An arginine sits on a loop of our target, right beside a histidine, offering a positive charge to anything that approaches. Farther along are a helix bearing a phenylalanine, and then another loop. The target is a GIY-YIG nuclease family protein from Alphaproteobacteria, possibly just one domain of it.

Here is its sequence: MDRSARKAACAAYKERKPGYGVFAVICVATGETWVGQSRHLDTQQNSLWFTLRQGSCPYGALQTAWNVHGQGGFRFEELERLRDDFPALTRPSELRNRQSIWRERLRAAAL

And here is our starting design, a 71-residue minibinder: SSALRRELRQLIIQLNMLYKRARRILSSPNPGSPASRAMLVEIIDFIDYIMNEIAEVREEMEMEEEARRNQ

Structure prediction before any mutation:
Amino acid sequence: MDRSARKAACAAYKERKPGYGVFAVICVATGETWVGQSRHLDTQQNSLWFTLRQGSCPYGALQTAWNVHGQGGFRFEELERLRDDFPALTRPSELRNRQSIWRERLRAAAL
Amino acid sequence: SSALRRELRQLIIQLNMLYKRARRILSSPNPGSPASRAMLVEIIDFIDYIMNEIAEVREEMEMEEEARRNQ
Repeated sequence: MDRSARKAACAAYKERKPGYGVFAVICVATGETWVGQSRHLDTQQNSLWFTLRQGSCPYGALQTAWNVHGQGGFRFEELERLRDDFPALTRPSELRNRQSIWRERLRAAAL
Repeated sequence: SSALRRELRQLIIQLNMLYKRARRILSSPNPGSPASRAMLVEIIDFIDYIMNEIAEVREEMEMEEEARRNQ
């Protein structure tokens, strides 16, 4: 039952825990760094790695570096996580602020 | 907000890239191979994931709109 299995997989994605924060992706060989924000930090690496393996990452510089160095040449690091009860109304702007601070600190590109 | 609209645009770009990759596999010499079928299933599952992300962004945009009206 391909449709039933696909439906169950989609439901599992919908049930994943929230985890708001910022993360870094680092090309180990060059030190090149990208900083992004996430609503699901605990699954963010898996989602991004899948995107990069498929060649479908909309961030061209990151995709190009990935194609050159391969998955083993990259690290994923959680930089900061907001508390679970952070107010939803102000959370998007706080995430942008935290991303900007980390980008500057790490001399990184934005995701 | 403009940041949420930018995020939505990036998700749509990602969908288009996944769609193009699926079409490329279907146009390949052996699209029915076990490897091609596995890649197509993974792409379809990830499209579903991206559609869910889009729904979350739209929910946040709606929450921003509603908060502005009720201030």

Every structure and outcome here is a computed prediction, and none comes from an assay.

The binder presents two helices. On the first, E7 forms a salt bridge with that arginine, the target's R39, while Q14, M17, L18 and R21 meet the target between T51 and P58. On the second, E42 and F46 lie against the target's F50, Y49 hydrogen-bonds to its S47, and E53, E56 and E60 face its R16, H40 and R39. Each candidate is made from the best design so far, the incumbent, and compared with it. Mutations are always in the binder.

We begin with E7D, which the calculation strongly disfavors. Aspartate keeps the charge but is one carbon shorter, so it may struggle to reach the target's R39. No reliable pose emerges to confirm that.

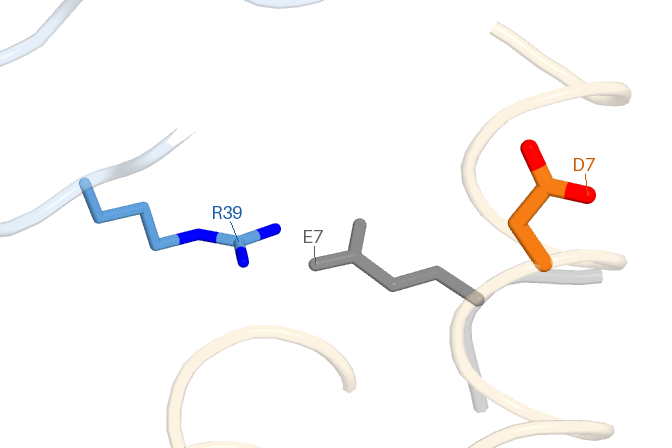
E7D beside R39, with the old side chain gray, the new one orange and target residues blue. The close-ups each come from a single predicted structure, whose polar contacts are dashed; the text follows the consensus of the predictions, so the two can differ.

Next come Q14H, R21N and F46Y, and predicted binding is much weaker. The original residues hydrogen-bond to the target's T51 and Q54 and rest against its S47 and F50. All three contacts are altered at once and the pose is uncertain, so we cannot divide the blame.

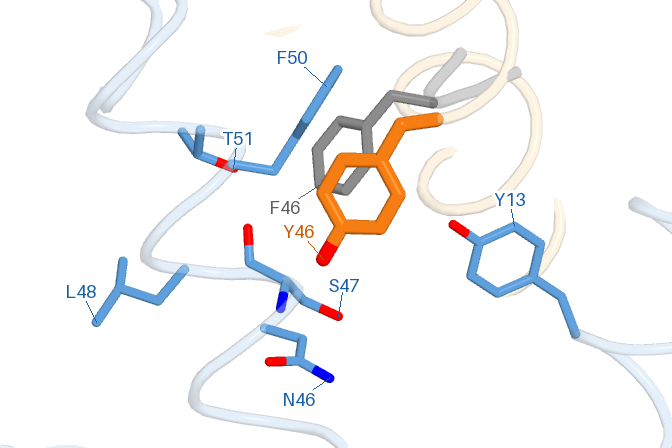
F46Y near the target's S47, F50 and T51.

With Q10H, R21N and E60D, the binder is predicted to bind far more weakly. Q10 only grazes the target, but R21 bonds to the target's Q54 and E60 pairs with its R39. Shortening those two could leave their partners out of reach, though there is no dependable model to inspect.

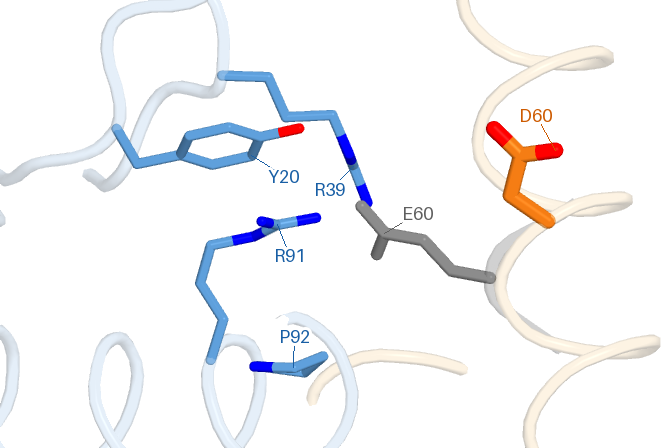
E60D with the target's Y20, R39, R91 and P92.

Now take R21L, E53N and E56D. Predicted binding is weaker. Leucine cannot make R21's hydrogen bonds, asparagine lacks the charge for E53's salt bridge to the target's R16, and aspartate shortens the side chain bonded to its H40. With the placement unsettled, none is singled out. We still hold the starting design.

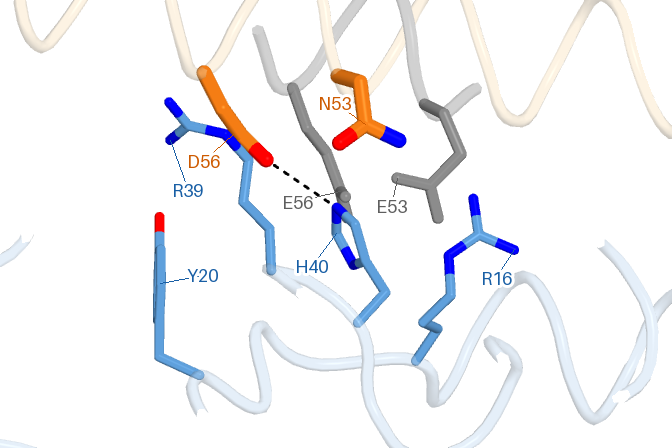
E56D and E53N near the target's R16, R39 and H40.

Q14F, E42L and N52H together are heavily disfavored by the calculation. Phenylalanine gives up Q14's hydrogen bond to the target's T51, and leucine removes an acid beside its F50, while N52 has little contact to lose. Either of the first two might matter, but the complex is too uncertain to say.

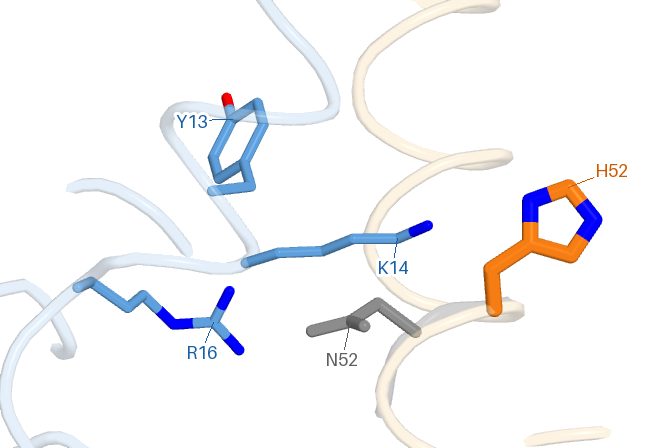
N52H near the target's Y13, K14 and R16.

Then we have M17R, and predicted binding is stronger. Methionine rests against the target's S56 and C57. Arginine keeps the S56 contact and adds a hydrogen bond to the C57 backbone, which a methionine side chain cannot donate. The binder's F46 also picks up the target's T51. The new bond is a plausible reason for the gain, and this becomes the incumbent.

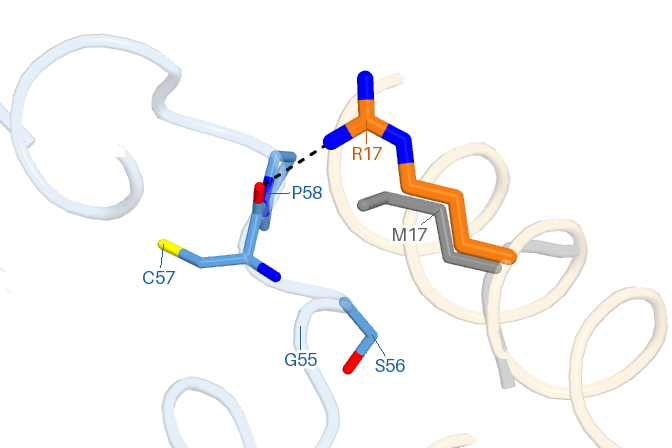
M17R against the target's G55, S56, C57 and P58.

The candidate with L18A, E42D and E56D is predicted to bind more tightly. Alanine lets go of the target's Q54 and S56, while the shorter acids keep their partners: D42 touches F50, and D56 still hydrogen-bonds to H40.

The whole pose shifts, too. The binder's I43 reaches the target's F50, Y49 bonds to its Q44, and E53 moves against its R39, while the binder's A3 and Q10 lose contacts. Smaller side chains may let the helices settle differently, though no one mutation earns the credit. All three are carried forward.

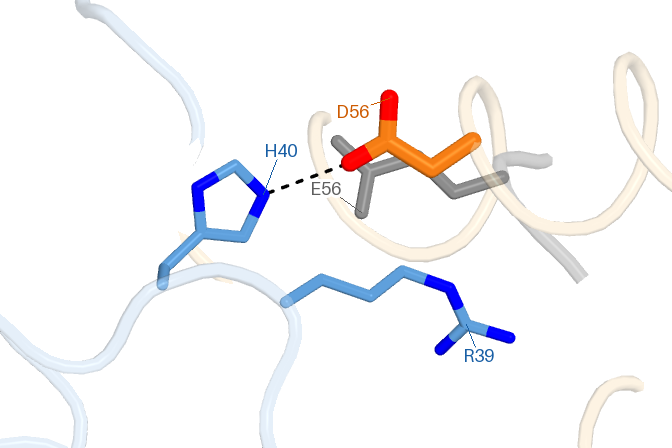
E56D beside the target's R39 and H40.

What about D42F, I43Y and M63I? Predicted binding is far weaker. Two aromatic rings replace smaller residues that already touch the target's F50, and a branched side chain replaces the methionine on its A88. Crowding is a reasonable guess, but no trustworthy pose supports it.

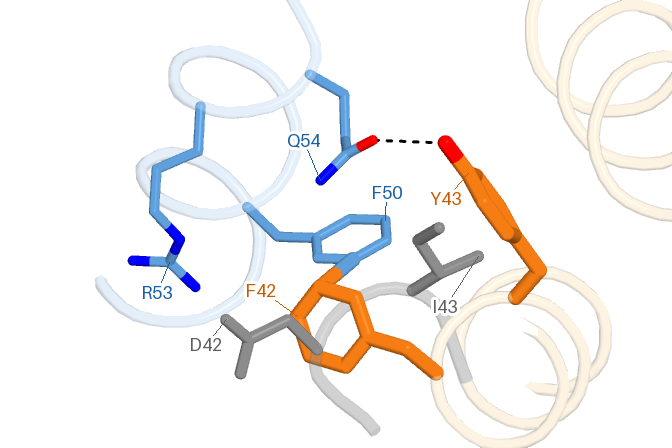
I43Y and D42F near the target's F50, R53 and Q54.

With D45Q, D48E and V57I, predicted binding is essentially unchanged. Binder positions 45 and 48 make no lasting contact before or after. Isoleucine turns valine's glancing touch on the target's R39 into real packing, yet the set brings no clear benefit, and the incumbent stays.

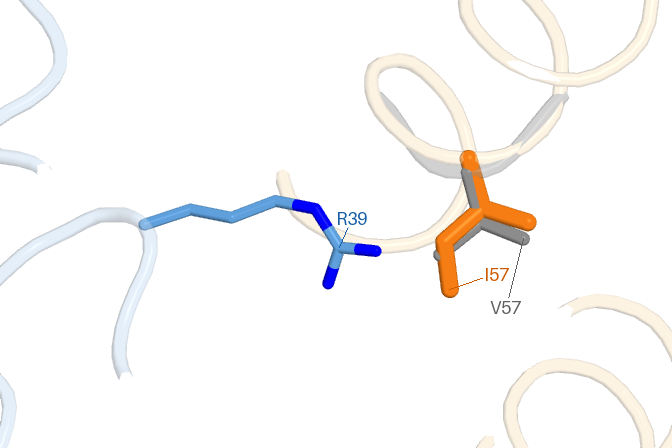
V57I next to the target's R39.

M63L, on its own, is strongly disfavored by the calculation. Methionine lies against the target's A88, and leucine is similarly hydrophobic, though branched and shorter. The model can no longer place the binder with confidence, and the contacts do not explain so large a drop.

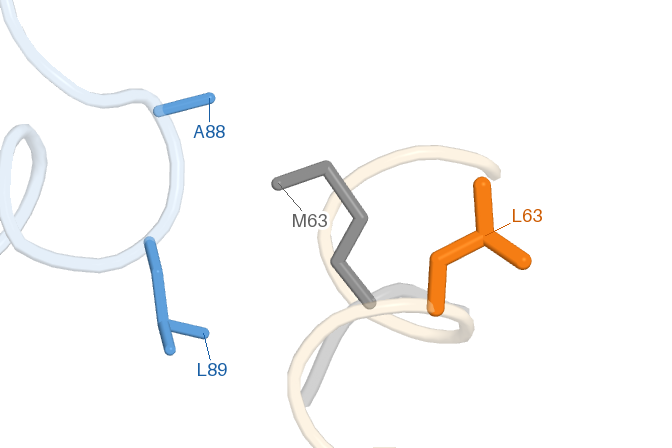
M63L near the target's A88 and L89.

For E53N, predicted binding is much weaker. In the incumbent, this glutamate lies against the target's R39 and H40, with a salt bridge to the first and a hydrogen bond to the second. Asparagine is neutral and shorter, and no firm pose results. Since this is a single mutation, we can infer that charge, reach or both matter here.

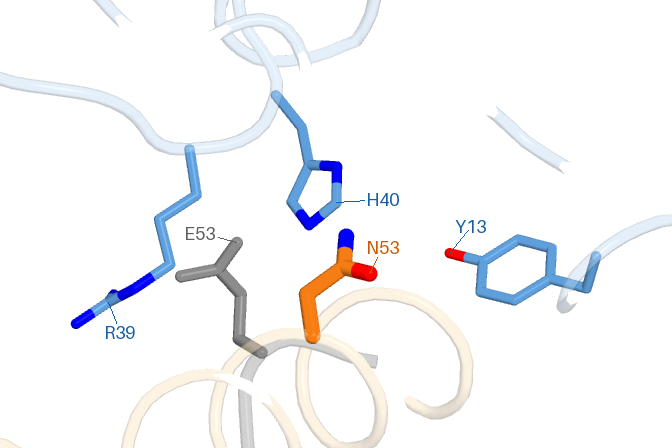
E53N with the target's Y13, R39 and H40.

The combination of D42F, D45K and Y49L is predicted to bind much more weakly. It puts a ring beside the target's F50, reverses a charge that has no regular partner, and removes the tyrosine that covers the target's H40 and S47 and bonds to its Q44. The binder's position is unresolved, and so is the cause.

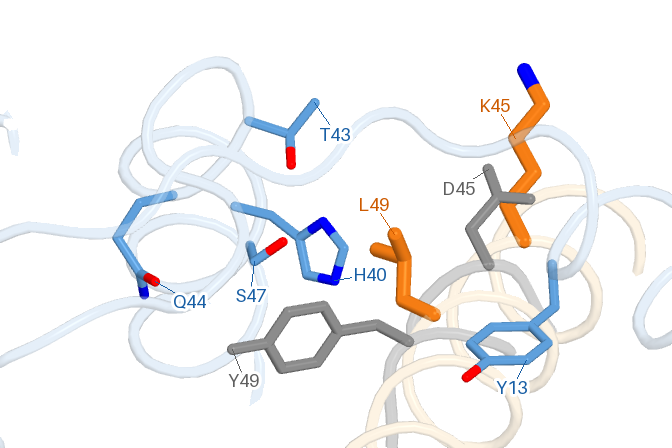
Y49L and D45K near the target's H40, T43, Q44 and S47.

Now consider Q14S, D48V and D56L, which the calculation disfavors by a wide margin. Q14 by now bonds to the backbone of the target's S56, and serine may be too short for that. Leucine cannot reproduce D56's hydrogen bond to the target's H40, and D48 has no steady partner. Lost polar contacts are plausible culprits, with no reliable structure to check.

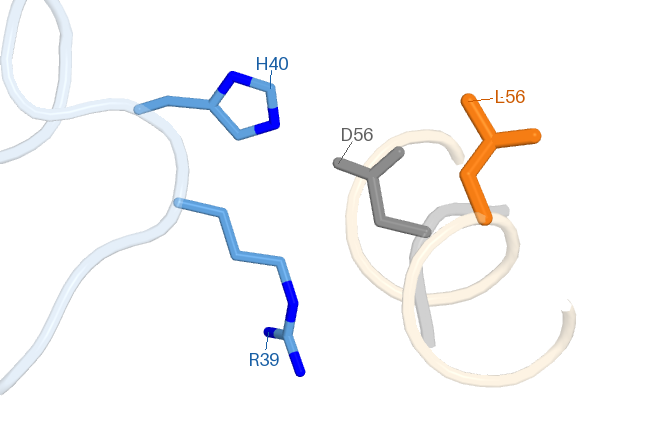
D56L beside the target's R39 and H40.

Y49F gives far weaker predicted binding. Only a hydroxyl is removed, and with it the tyrosine's means of bonding to the target's Q44. It is tempting to blame that bond, but without a credible pose we know only that the swap fares badly in this incumbent.

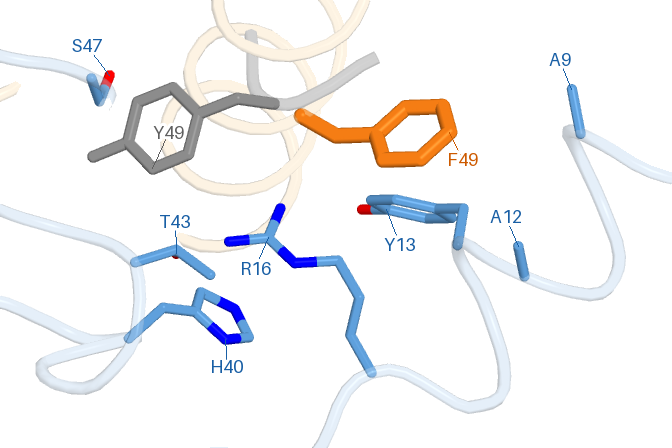
Y49F among target residues including Y13, H40, T43 and S47.

Next are Q10M, N16A and Y49F, and this candidate is favored by the calculation. F49 has no hydrogen bond, yet its ring lies against the target's H40, T43, Q44 and S47. So the hydroxyl is dispensable here. Neither M10 nor A16 holds a steady target contact, so the contacts do not explain why they reverse the result. Both suit a helix, which might help indirectly. This is our new incumbent.

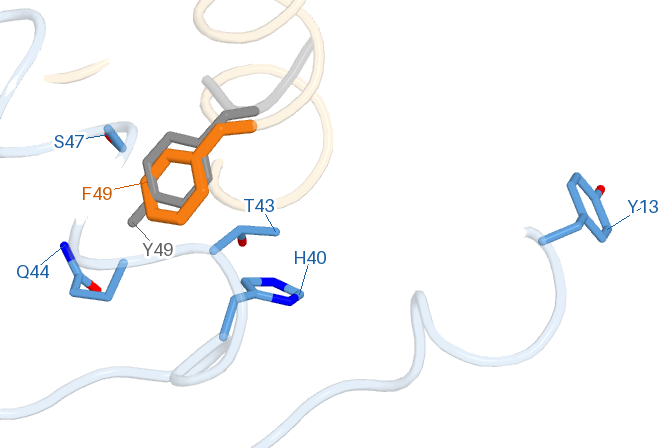
Y49F with the target's Y13, H40, T43, Q44 and S47.

With R21L, I43T and M63L, the binder is predicted to bind more tightly. Leucine at 21 trades a hydrogen bond to the target's Q54 for packing on both Q54 and F50, and may help shield that ring from water. The binder's T43 keeps the F50 contact, and L63 keeps the one with the target's A88. We cannot separate their effects, but R21L and M63L have both appeared in disfavored candidates, so context evidently matters. All three are kept.

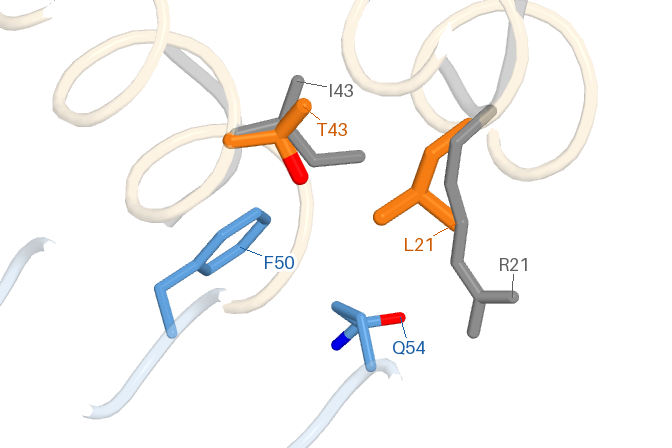
R21L and I43T beside the target's F50 and Q54.

That makes this the best design overall, with a confidently modelled interface and predicted binding far stronger than at the start.

Its sequence is: SSALRRELRMLIIQLARAYKLARRILSSPNPGSPASRAMLVDTIDFIDFIMNEIADVREEMELEEEARRNQ

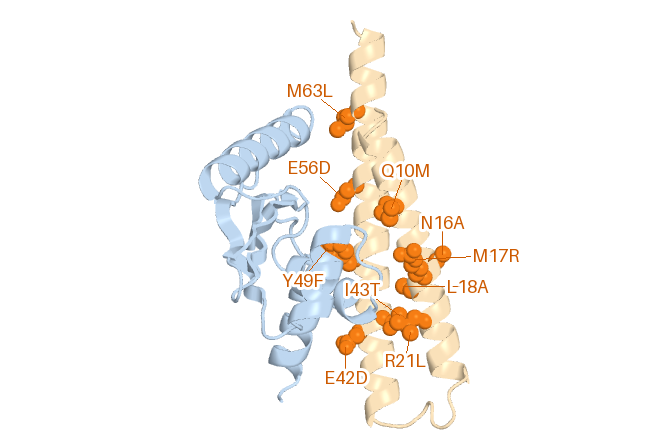
The final complex, with the target pale blue, the binder pale orange and side chains that differ from the start as orange spheres.

So what does this target want? At its R39 and H40, the predictions favor a cluster of acids: glutamates at binder positions 7, 53 and 60 to pair with the arginine, and aspartate at 56 to bond to the histidine. The evidence is most direct at 7, where shortening is disfavored, and at 53, where a shorter, neutral residue is.

Around the target's F50, they favor one aromatic ring, F46, accompanied by the smaller L21, D42 and T43. Position 49 suits another ring, lying across the target's H40 to S47. At the edges, Q14 bonds to the backbone of the target's S56, M10 ends up against its P58, and L63 meets its A88. Arginine is preferred to methionine at 17, although its backbone bond is not among the final design's main contacts.

The predictions argue against stripping charge from the acid cluster and, less firmly because those mutations come in groups, against replacing Q14 or adding rings at 42 and 43. And be wary of judging a mutation out of context: Y49F and M63L are each strongly disfavored alone, yet both belong to the design predicted to bind best.